Client: The target is an MD-2-related lipid-recognition domain-containing protein from Diploptera punctata: MKGNFSAFLVAILTGLSSVKATPYEVCTSPDFPEPADLRVTDCEETPCNFHRGKDVYAEVDFMPPQDMTKLTPWVQATVLGGTVNYTLPEQDGCKTLKEGQECPLKKDEKYTFVLDLPILKAYPKVSLFVQLTLLDGDTQEAVACFKIEGKVK

The starting minibinder has 66 residues: GSYYGEFFSEDDDNREYRRVFEEAVRNAREAGVEDPERAVFLAFLDFLFNYGTDLEKLRRYLRRLQ

Folding the sequences together gives this model.
């Protein structure tokens, strides 16, 4: 009798646990709330490497301070002292929640926003700070915010 | 400053974009734009982040600085 089941189970489980918390800077001026957690794929310490031709993928855990029906992501990049907006491919944050989550959102329940930033081959090799602010789409109040440094490679 | 050229890769992916950037800087300088390299670089990033990668559209966008 040959026991091959253990090898399959171990391989499956180890493949599921690949993403760790990413350190980030708090948003100030104005002071915005922190996320409950931030997990940038392949980034355990900053600056994160943003490889041209690949997407930067991140999970952002947050807990709404009130019931919400609209979630609006706002991405900004700071490069060499200038700030530039960054238009996400999907601008309705309700459509980019983790699988199985949807709006409306309930106060104090944990949700996960999925950030998918295409890094295009045309981008110059800059160092930048990426700020993501999640807004209540009705009140325009920030419900989570972070800044991370990245280097385009 | 002259540092902005260093952000462009020498590979094929960036070569035409570098040429477009340098052309726009020359045009902005001739037009009297203040700090033309920085102004063009930020507009260049603004286009790429928000409007796509089409080279002719990028040239047209950067001409707005003139």
């Amino acid at each position: 009798m040959k026991g091959n089941f253990s090898a399959f189970l171990v391989a499956i489980l180890t493949g599921l646990s690949s993403v760790k918390a990413t350190p980030y800077e708090v948003c100030t001026s104005p002071d915005f709330p922190e996320p409950a957690d931030l997990r940038v794929t392949d980034c355990e310490e900053t600056p994160c490497n943003f490889h041209r031709g690949k997407d930067v993928y991140a999970e952002v855990d947050f807990m709404p301070p009130q019931d919400m029906t609209k979630l609006t992501p706002w991405v900004q990049a700071t490069v060499l002292g200038g700030t530039v907006n960054y238009t996400l491919p999907e601008q309705d944050g309700c459509k980019t929640l983790k699988e199985g989550q949807e709006c409306p959102l309930k106060k104090d329940e944990k949700y996960t926003f999925v950030l998918d930033l295409p890094i295009l081959k045309a981008y110059p090799k800059v160092s930048l700070f990426v700020q993501l602010t999640l807004l209540d789409g009705d009140t325009q109040e920030a419900v989570a915010c972070f800044k991370i440094e990245g280097k385009v490679k | 400053g002259s540092y902005y050229g260093e952000f462009f890769s020498e590979d094929d992916d960036n070569r035409e974009y570098r040429r477009v950037f340098e052309e726009a800087v020359r045009n902005a300088r001739e037009a009297g734009v203040e700090d033309p390299e920085r102004a063009v670089f930020l507009a260049f990033l603004d286009f790429l982040f928000n409007y796509g990668t089409d080279l002719e559209k990028l040239r047209r966008y950067l001409r707005r600085l003139q």

How does it sit?

Consultant: Its second helix lies across two mostly hydrophobic target stretches, Val79 to Thr87 and Leu120 to Val126. An early binder loop adds packing and a salt bridge to target Arg52. All structures and binding effects here, however believable, are computed rather than measured.

Client: What does the mutant p.Asn14Gln/p.Asp46Ala do?

Consultant: Binder loop residue Asn14 grazes target Arg52 and Lys121 to Tyr123, while Asp46, in the second helix, rests on target Val84. The modelled interaction gets stronger, making this the template, the design we build on. Gln14 hydrogen-bonds to the backbone of target Lys121 to Tyr123. Its longer reach may help, as may removing a charge beside valine.

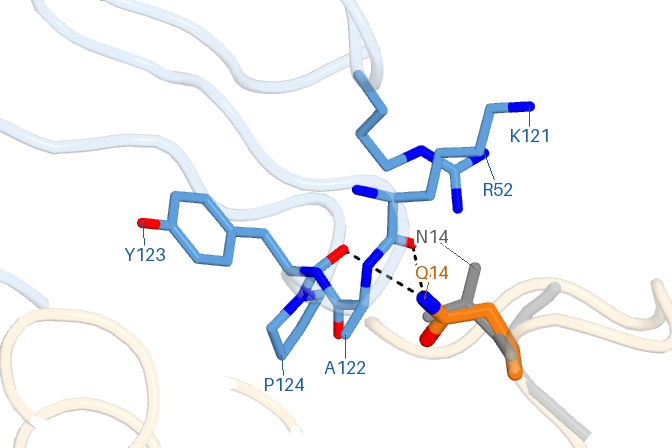
Replacement p.Asn14Gln near target Arg52 and Lys121 to Pro124, with the old side chain gray, the new orange and the target blue. In every panel, a dashed line is a polar contact in that particular model; the discussion ignores those that don't recur across predictions.

Client: And p.Phe44Leu/p.Asn50Tyr?

Consultant: In the second helix, Phe44 touches target Pro124, and Asn50 hydrogen-bonds to target Asn85 and Thr87. This mutant is predicted to bind worse. Leu44 keeps its contact, but Tyr50 loses part of that polar network, a plausible cause.

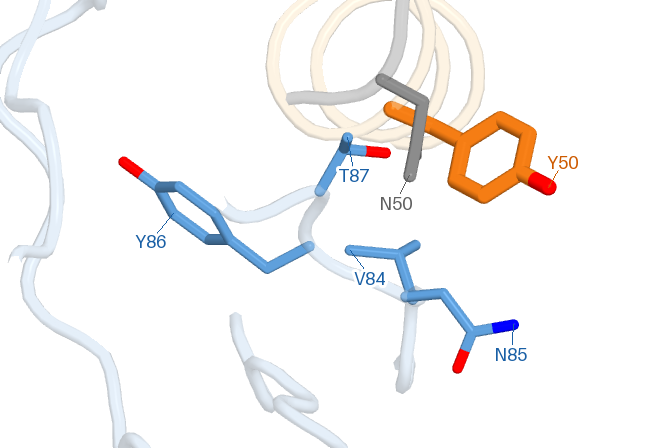
Replacement p.Asn50Tyr beside target Val84 to Thr87.

Client: What about p.Phe7His/p.Tyr17Gly?

Consultant: Loop residue Phe7 contacts target Leu80, Lys125 and Val126, and Tyr17, in the first helix, meets target Ala122. Predicted binding is far worse, and no reliable placement emerges. Histidine may pack poorly, or glycine may loosen the helix.

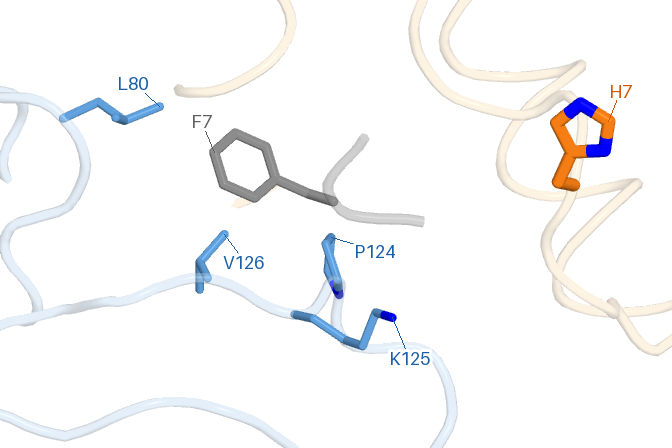
Replacement p.Phe7His, overlaid on the earlier pose, near target Leu80 and Pro124 to Val126.

Client: How does p.Phe41Ile/p.Leu42Ile fare?

Consultant: In the second helix, Phe41 spans target Leu80, Pro124 and Val126, and Leu42 covers target Gly82. The modelled interaction is essentially unchanged, so the template stays. Both isoleucines touch less, perhaps offset by new contacts, including binder Asp13's salt bridge to target Lys121.

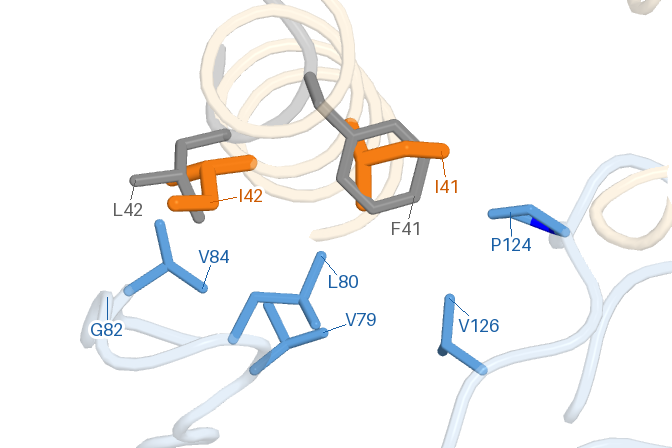
Replacements p.Phe41Ile/p.Leu42Ile near target Leu80, Gly82, Pro124 and Val126.

Client: And p.Gln14Pro/p.Thr53Val?

Consultant: Gln14 holds the target backbone, and loop residue Thr53 touches target Leu120 and Ala122. The modelled interaction gets much weaker. Val53 makes only faint contact, and Pro14 makes no steady one, probably because proline cannot donate hydrogen bonds.

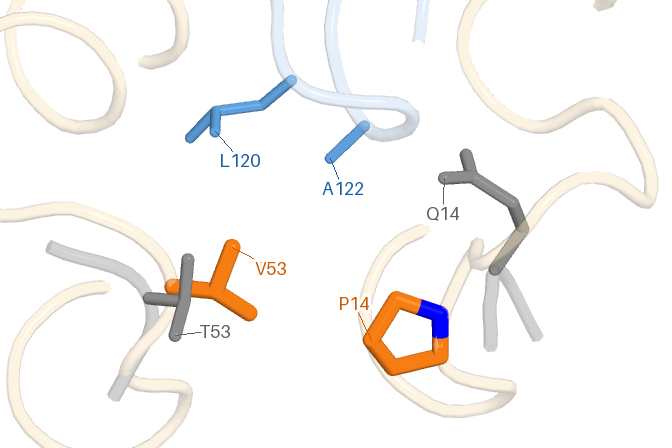
Replacements p.Gln14Pro/p.Thr53Val near target Leu120 and Ala122, with the old binder overlaid on the new pose.

Client: What happens with p.Phe7Ile/p.Glu10Phe?

Consultant: Besides packing, Phe7 pairs backbones with target Lys125, while Glu10 has no steady partner. The mutant is predicted to bind better and becomes the template. Ile7 pairs with target Ser127 instead, Phe10 covers target Pro124, and binder Phe8 moves onto target Leu80 and Val126. The loop seems to shift into a better fit, though neither replacement is isolated.

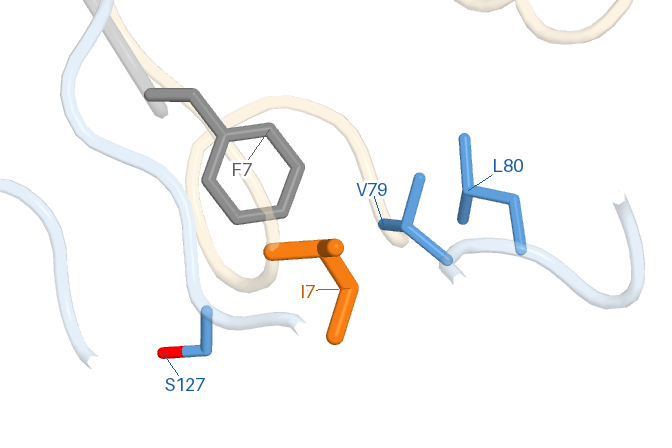
Replacement p.Phe7Ile near target Val79, Leu80 and Ser127, with the old binder overlaid on the new pose.

Client: And p.Ile7Asp/p.Ser9Asp?

Consultant: Ile7 and Ser9 pair backbones with target Ser127 and Lys125, and Ile7 touches target Leu80. Predicted binding is worse. Both pairings survive, so the cost may lie in putting charge against leucine.

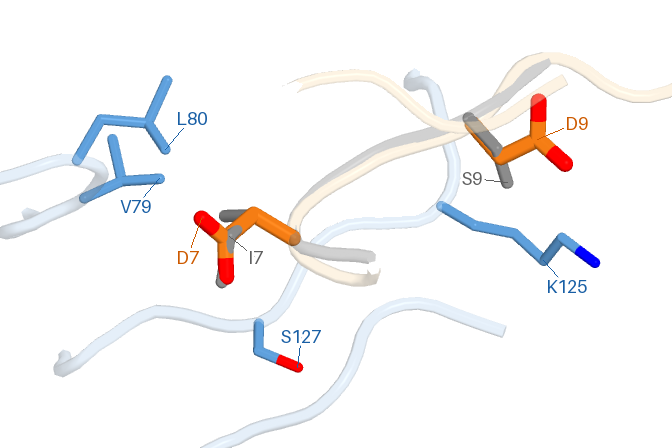
Replacements p.Ile7Asp/p.Ser9Asp near target Leu80, Lys125 and Ser127.

Client: What about p.Leu45Asn/p.Ala46Ser?

Consultant: Mid-helix, Leu45 sits on target Pro124, and Ala46 brushes target Val84. The modelled interaction gets far weaker, with no dependable pose. Polar side chains probably suit this greasy patch poorly.

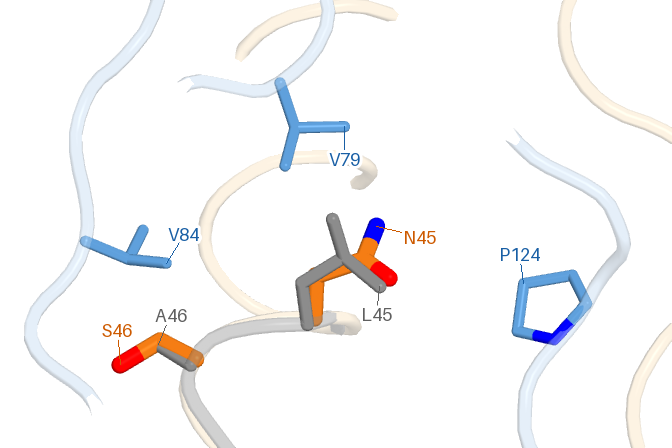
Replacements p.Leu45Asn/p.Ala46Ser near target Val79, Val84 and Pro124.

Client: How about p.Ile7Leu/p.Phe41Ile?

Consultant: Both old residues touch target Leu80, and Phe41 also reaches target Pro124 and Val126. Predicted binding holds about level, and the template stays. Leu7 keeps only its backbone bond, and Ile41 only target Leu80. Binder Phe8 and Phe44 settle onto target Pro124, possibly compensating.

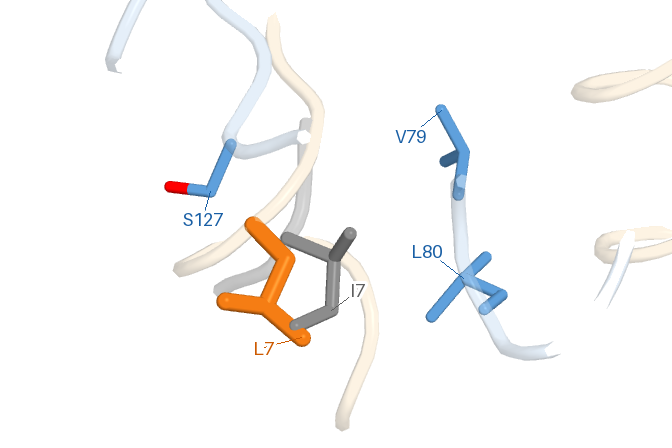
Replacement p.Ile7Leu near target Val79, Leu80 and Ser127.

Client: And p.Leu42Tyr/p.Ala46Leu?

Consultant: Leu42 lies on target Val79 and Gly82, with Ala46 near target Val84. This one is predicted to bind much worse. Yet Tyr42 adds hydrogen bonds to the target backbone, and Leu46 packs against target Val84. The bulk may disturb the fit elsewhere, since binder Phe8, Gln14 and Arg38 lose contacts.

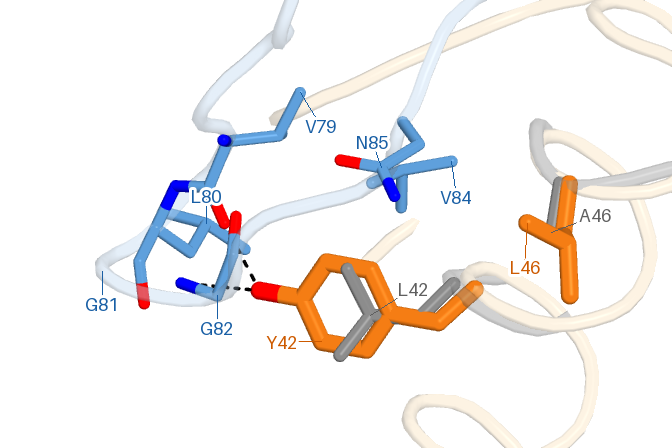
Replacements p.Leu42Tyr/p.Ala46Leu near target Val79 to Gly82 and Val84.

Client: What does p.Phe10Leu/p.Tyr17Val do?

Consultant: Phe10 covers target Pro124, and Tyr17 target Ala122. The modelled interaction weakens sharply. Val17 keeps its contact, but Leu10 disengages and binder Ser9 loses its backbone pairing, suggesting that the Phe10 ring helps seat the loop.

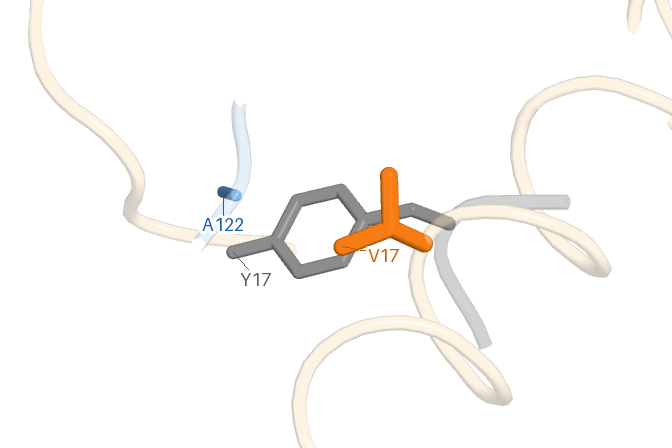
Replacement p.Tyr17Val beside target Ala122.

Client: And p.Phe8Leu/p.Leu42Met?

Consultant: Phe8 contacts target Leu80 and Val126, and Leu42 target Val79 and Gly82. Predicted binding is far worse. Leu8 moves to target Pro124, and Met42 retains only target Gly82, so lost hydrophobic packing is a likely cause.

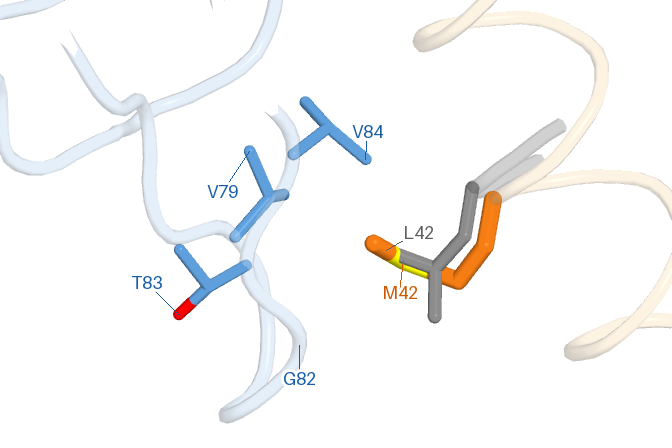
Replacement p.Leu42Met near target Val79 and Gly82 to Val84.

Client: What about p.Ile7Phe/p.Leu48Val?

Consultant: Ile7 engages target Leu80 and Ser127, and Leu48, in the second helix, touches target Tyr123. The modelled interaction gets weaker. Val48 keeps its partner, but Phe7 pairs with target Lys125 again, apparently undoing the loop's shift.

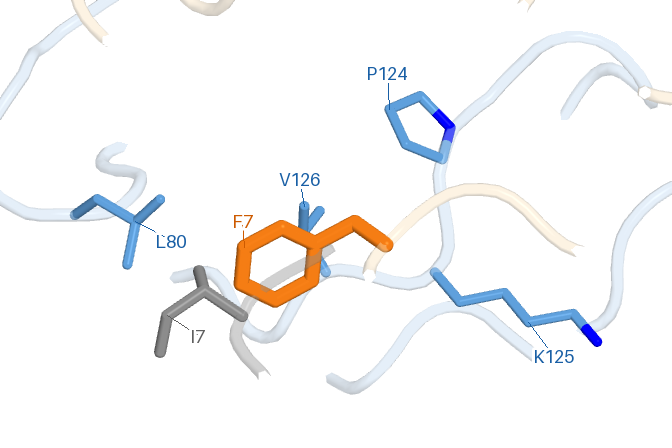
Replacement p.Ile7Phe near target Leu80 and Pro124 to Val126, with the old binder overlaid on the new pose.

Client: And p.Gln14Met/p.Leu48Ile?

Consultant: Here Gln14 hydrogen-bonds to target Arg52 and the Lys121 to Tyr123 backbone, while Leu48 meets target Tyr123. The mutant is predicted to bind worse. Ile48 holds its contact, and Met14 lies against target Lys121 and Ala122, probably a poor trade for hydrogen bonds.

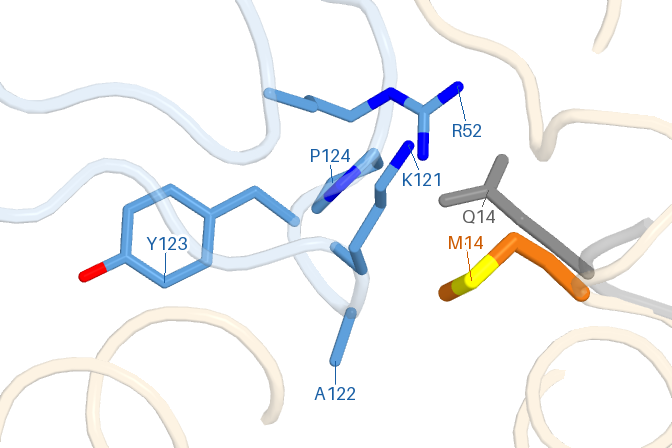
Replacement p.Gln14Met near target Arg52 and Lys121 to Pro124.

Client: How does p.Leu42Ile/p.Phe44Ile fare?

Consultant: Leu42 covers target Val79 and Gly82, while Phe44 now just skims target Pro124. Predicted binding is worse. Ile42 touches only lightly, and Ile44 has no steady partner. Branching close to the backbone may suit these helix positions poorly.

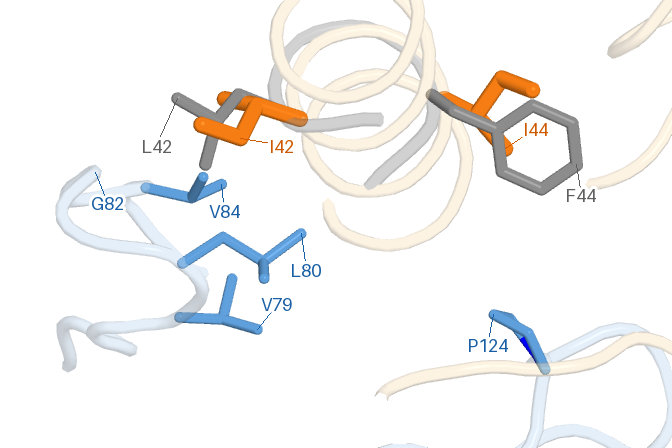
Replacements p.Leu42Ile/p.Phe44Ile near target Val79, Gly82 and Pro124.

Client: And p.Gln14Tyr/p.Thr53Ile?

Consultant: Gln14 has its hydrogen bonds, and Thr53 rests on target Ala122. The modelled interaction gets much weaker. Tyr14 packs against target Lys121 and Ala122, and Ile53 adds target Leu120, but the vanished hydrogen bonds likely matter more.

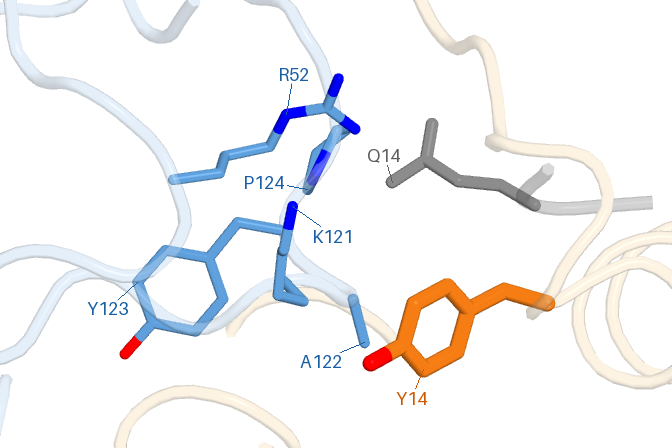
Replacement p.Gln14Tyr near target Arg52 and Lys121 to Pro124.

Client: What about p.Phe41Ile/p.Phe44His?

Consultant: Phe41 spans target Leu80, Pro124 and Val126, and Phe44 skims that proline. The modelled interaction gets stronger, and this becomes the template. Ile41 keeps only target Leu80, and His44 has no steady contact, while binder Phe8 gains target Pro124 and binder Leu45 gains target Val79. Earlier Ile41 mutants are neutral, which hints at His44 or the combination, but the contacts don't explain the gain.

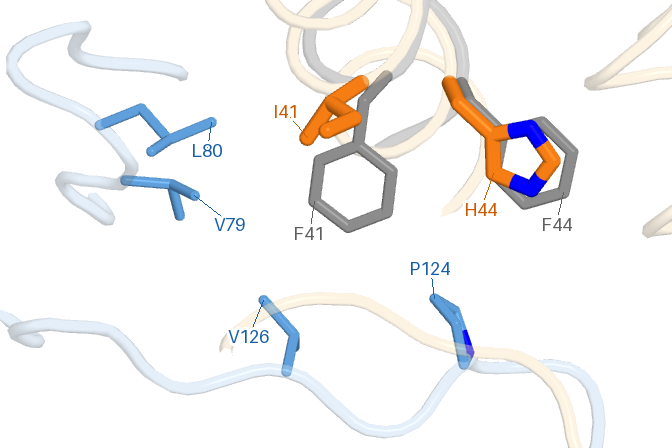
Replacements p.Phe41Ile/p.Phe44His near target Val79, Leu80, Pro124 and Val126.

Client: And p.Phe8Leu/p.Gln14Leu?

Consultant: Phe8 now covers target Pro124 and Val126, and Gln14 still grips the target backbone. Predicted binding is far worse. Leu8 disengages, Leu14 merely touches target Lys121, and the loop's backbone pairing slips. Either replacement could be responsible.

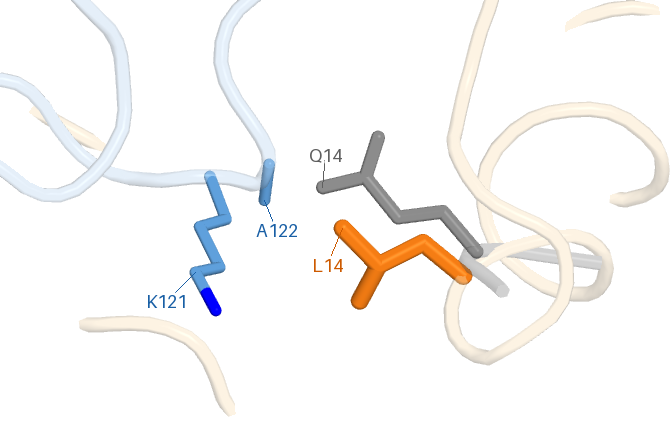
Replacement p.Gln14Leu near target Lys121 and Ala122, with the old binder overlaid on the new pose.

Client: Which design comes out best?

Consultant: It carries p.Phe7Ile/p.Glu10Phe/p.Asn14Gln/p.Phe41Ile/p.Phe44His/p.Asp46Ala and is predicted to bind far better than the start, with a confidently modelled interface: GSYYGEIFSFDDDQREYRRVFEEAVRNAREAGVEDPERAVILAHLAFLFNYGTDLEKLRRYLRRLQ

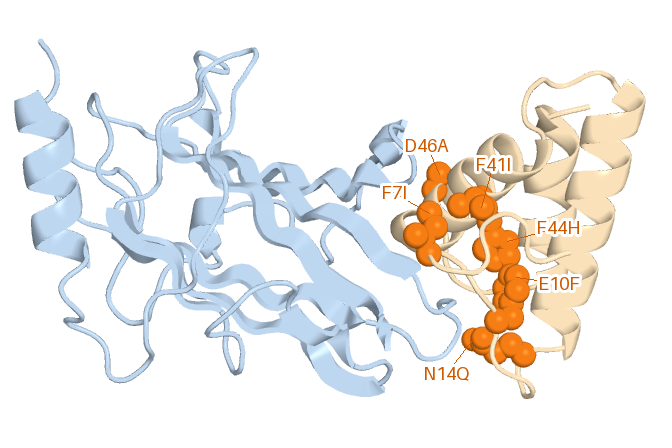
The final complex, with the target pale blue, the binder pale orange and the changed side chains as orange spheres.

Client: So what does this target want?

Consultant: The replacements come in pairs, so individual roles are inferred. The predictions favor a binder loop that pairs backbones with target Lys125 and Ser127, with an aliphatic residue at 7 and aromatic rings at 8 and 10. They favor hydrogen-bonding amides at binder Gln14 and Asn50. Along the second helix, they favor Leu42, Leu45 and Leu48 on the hydrophobic patch, a small Ala46, and Ile41 together with His44. Binder Phe49 also packs broadly, though it is never varied. They disfavor charge at 7, polar residues at 45 and 46 together, extra bulk at 42 and 46, and trading Gln14's hydrogen bonds for packing.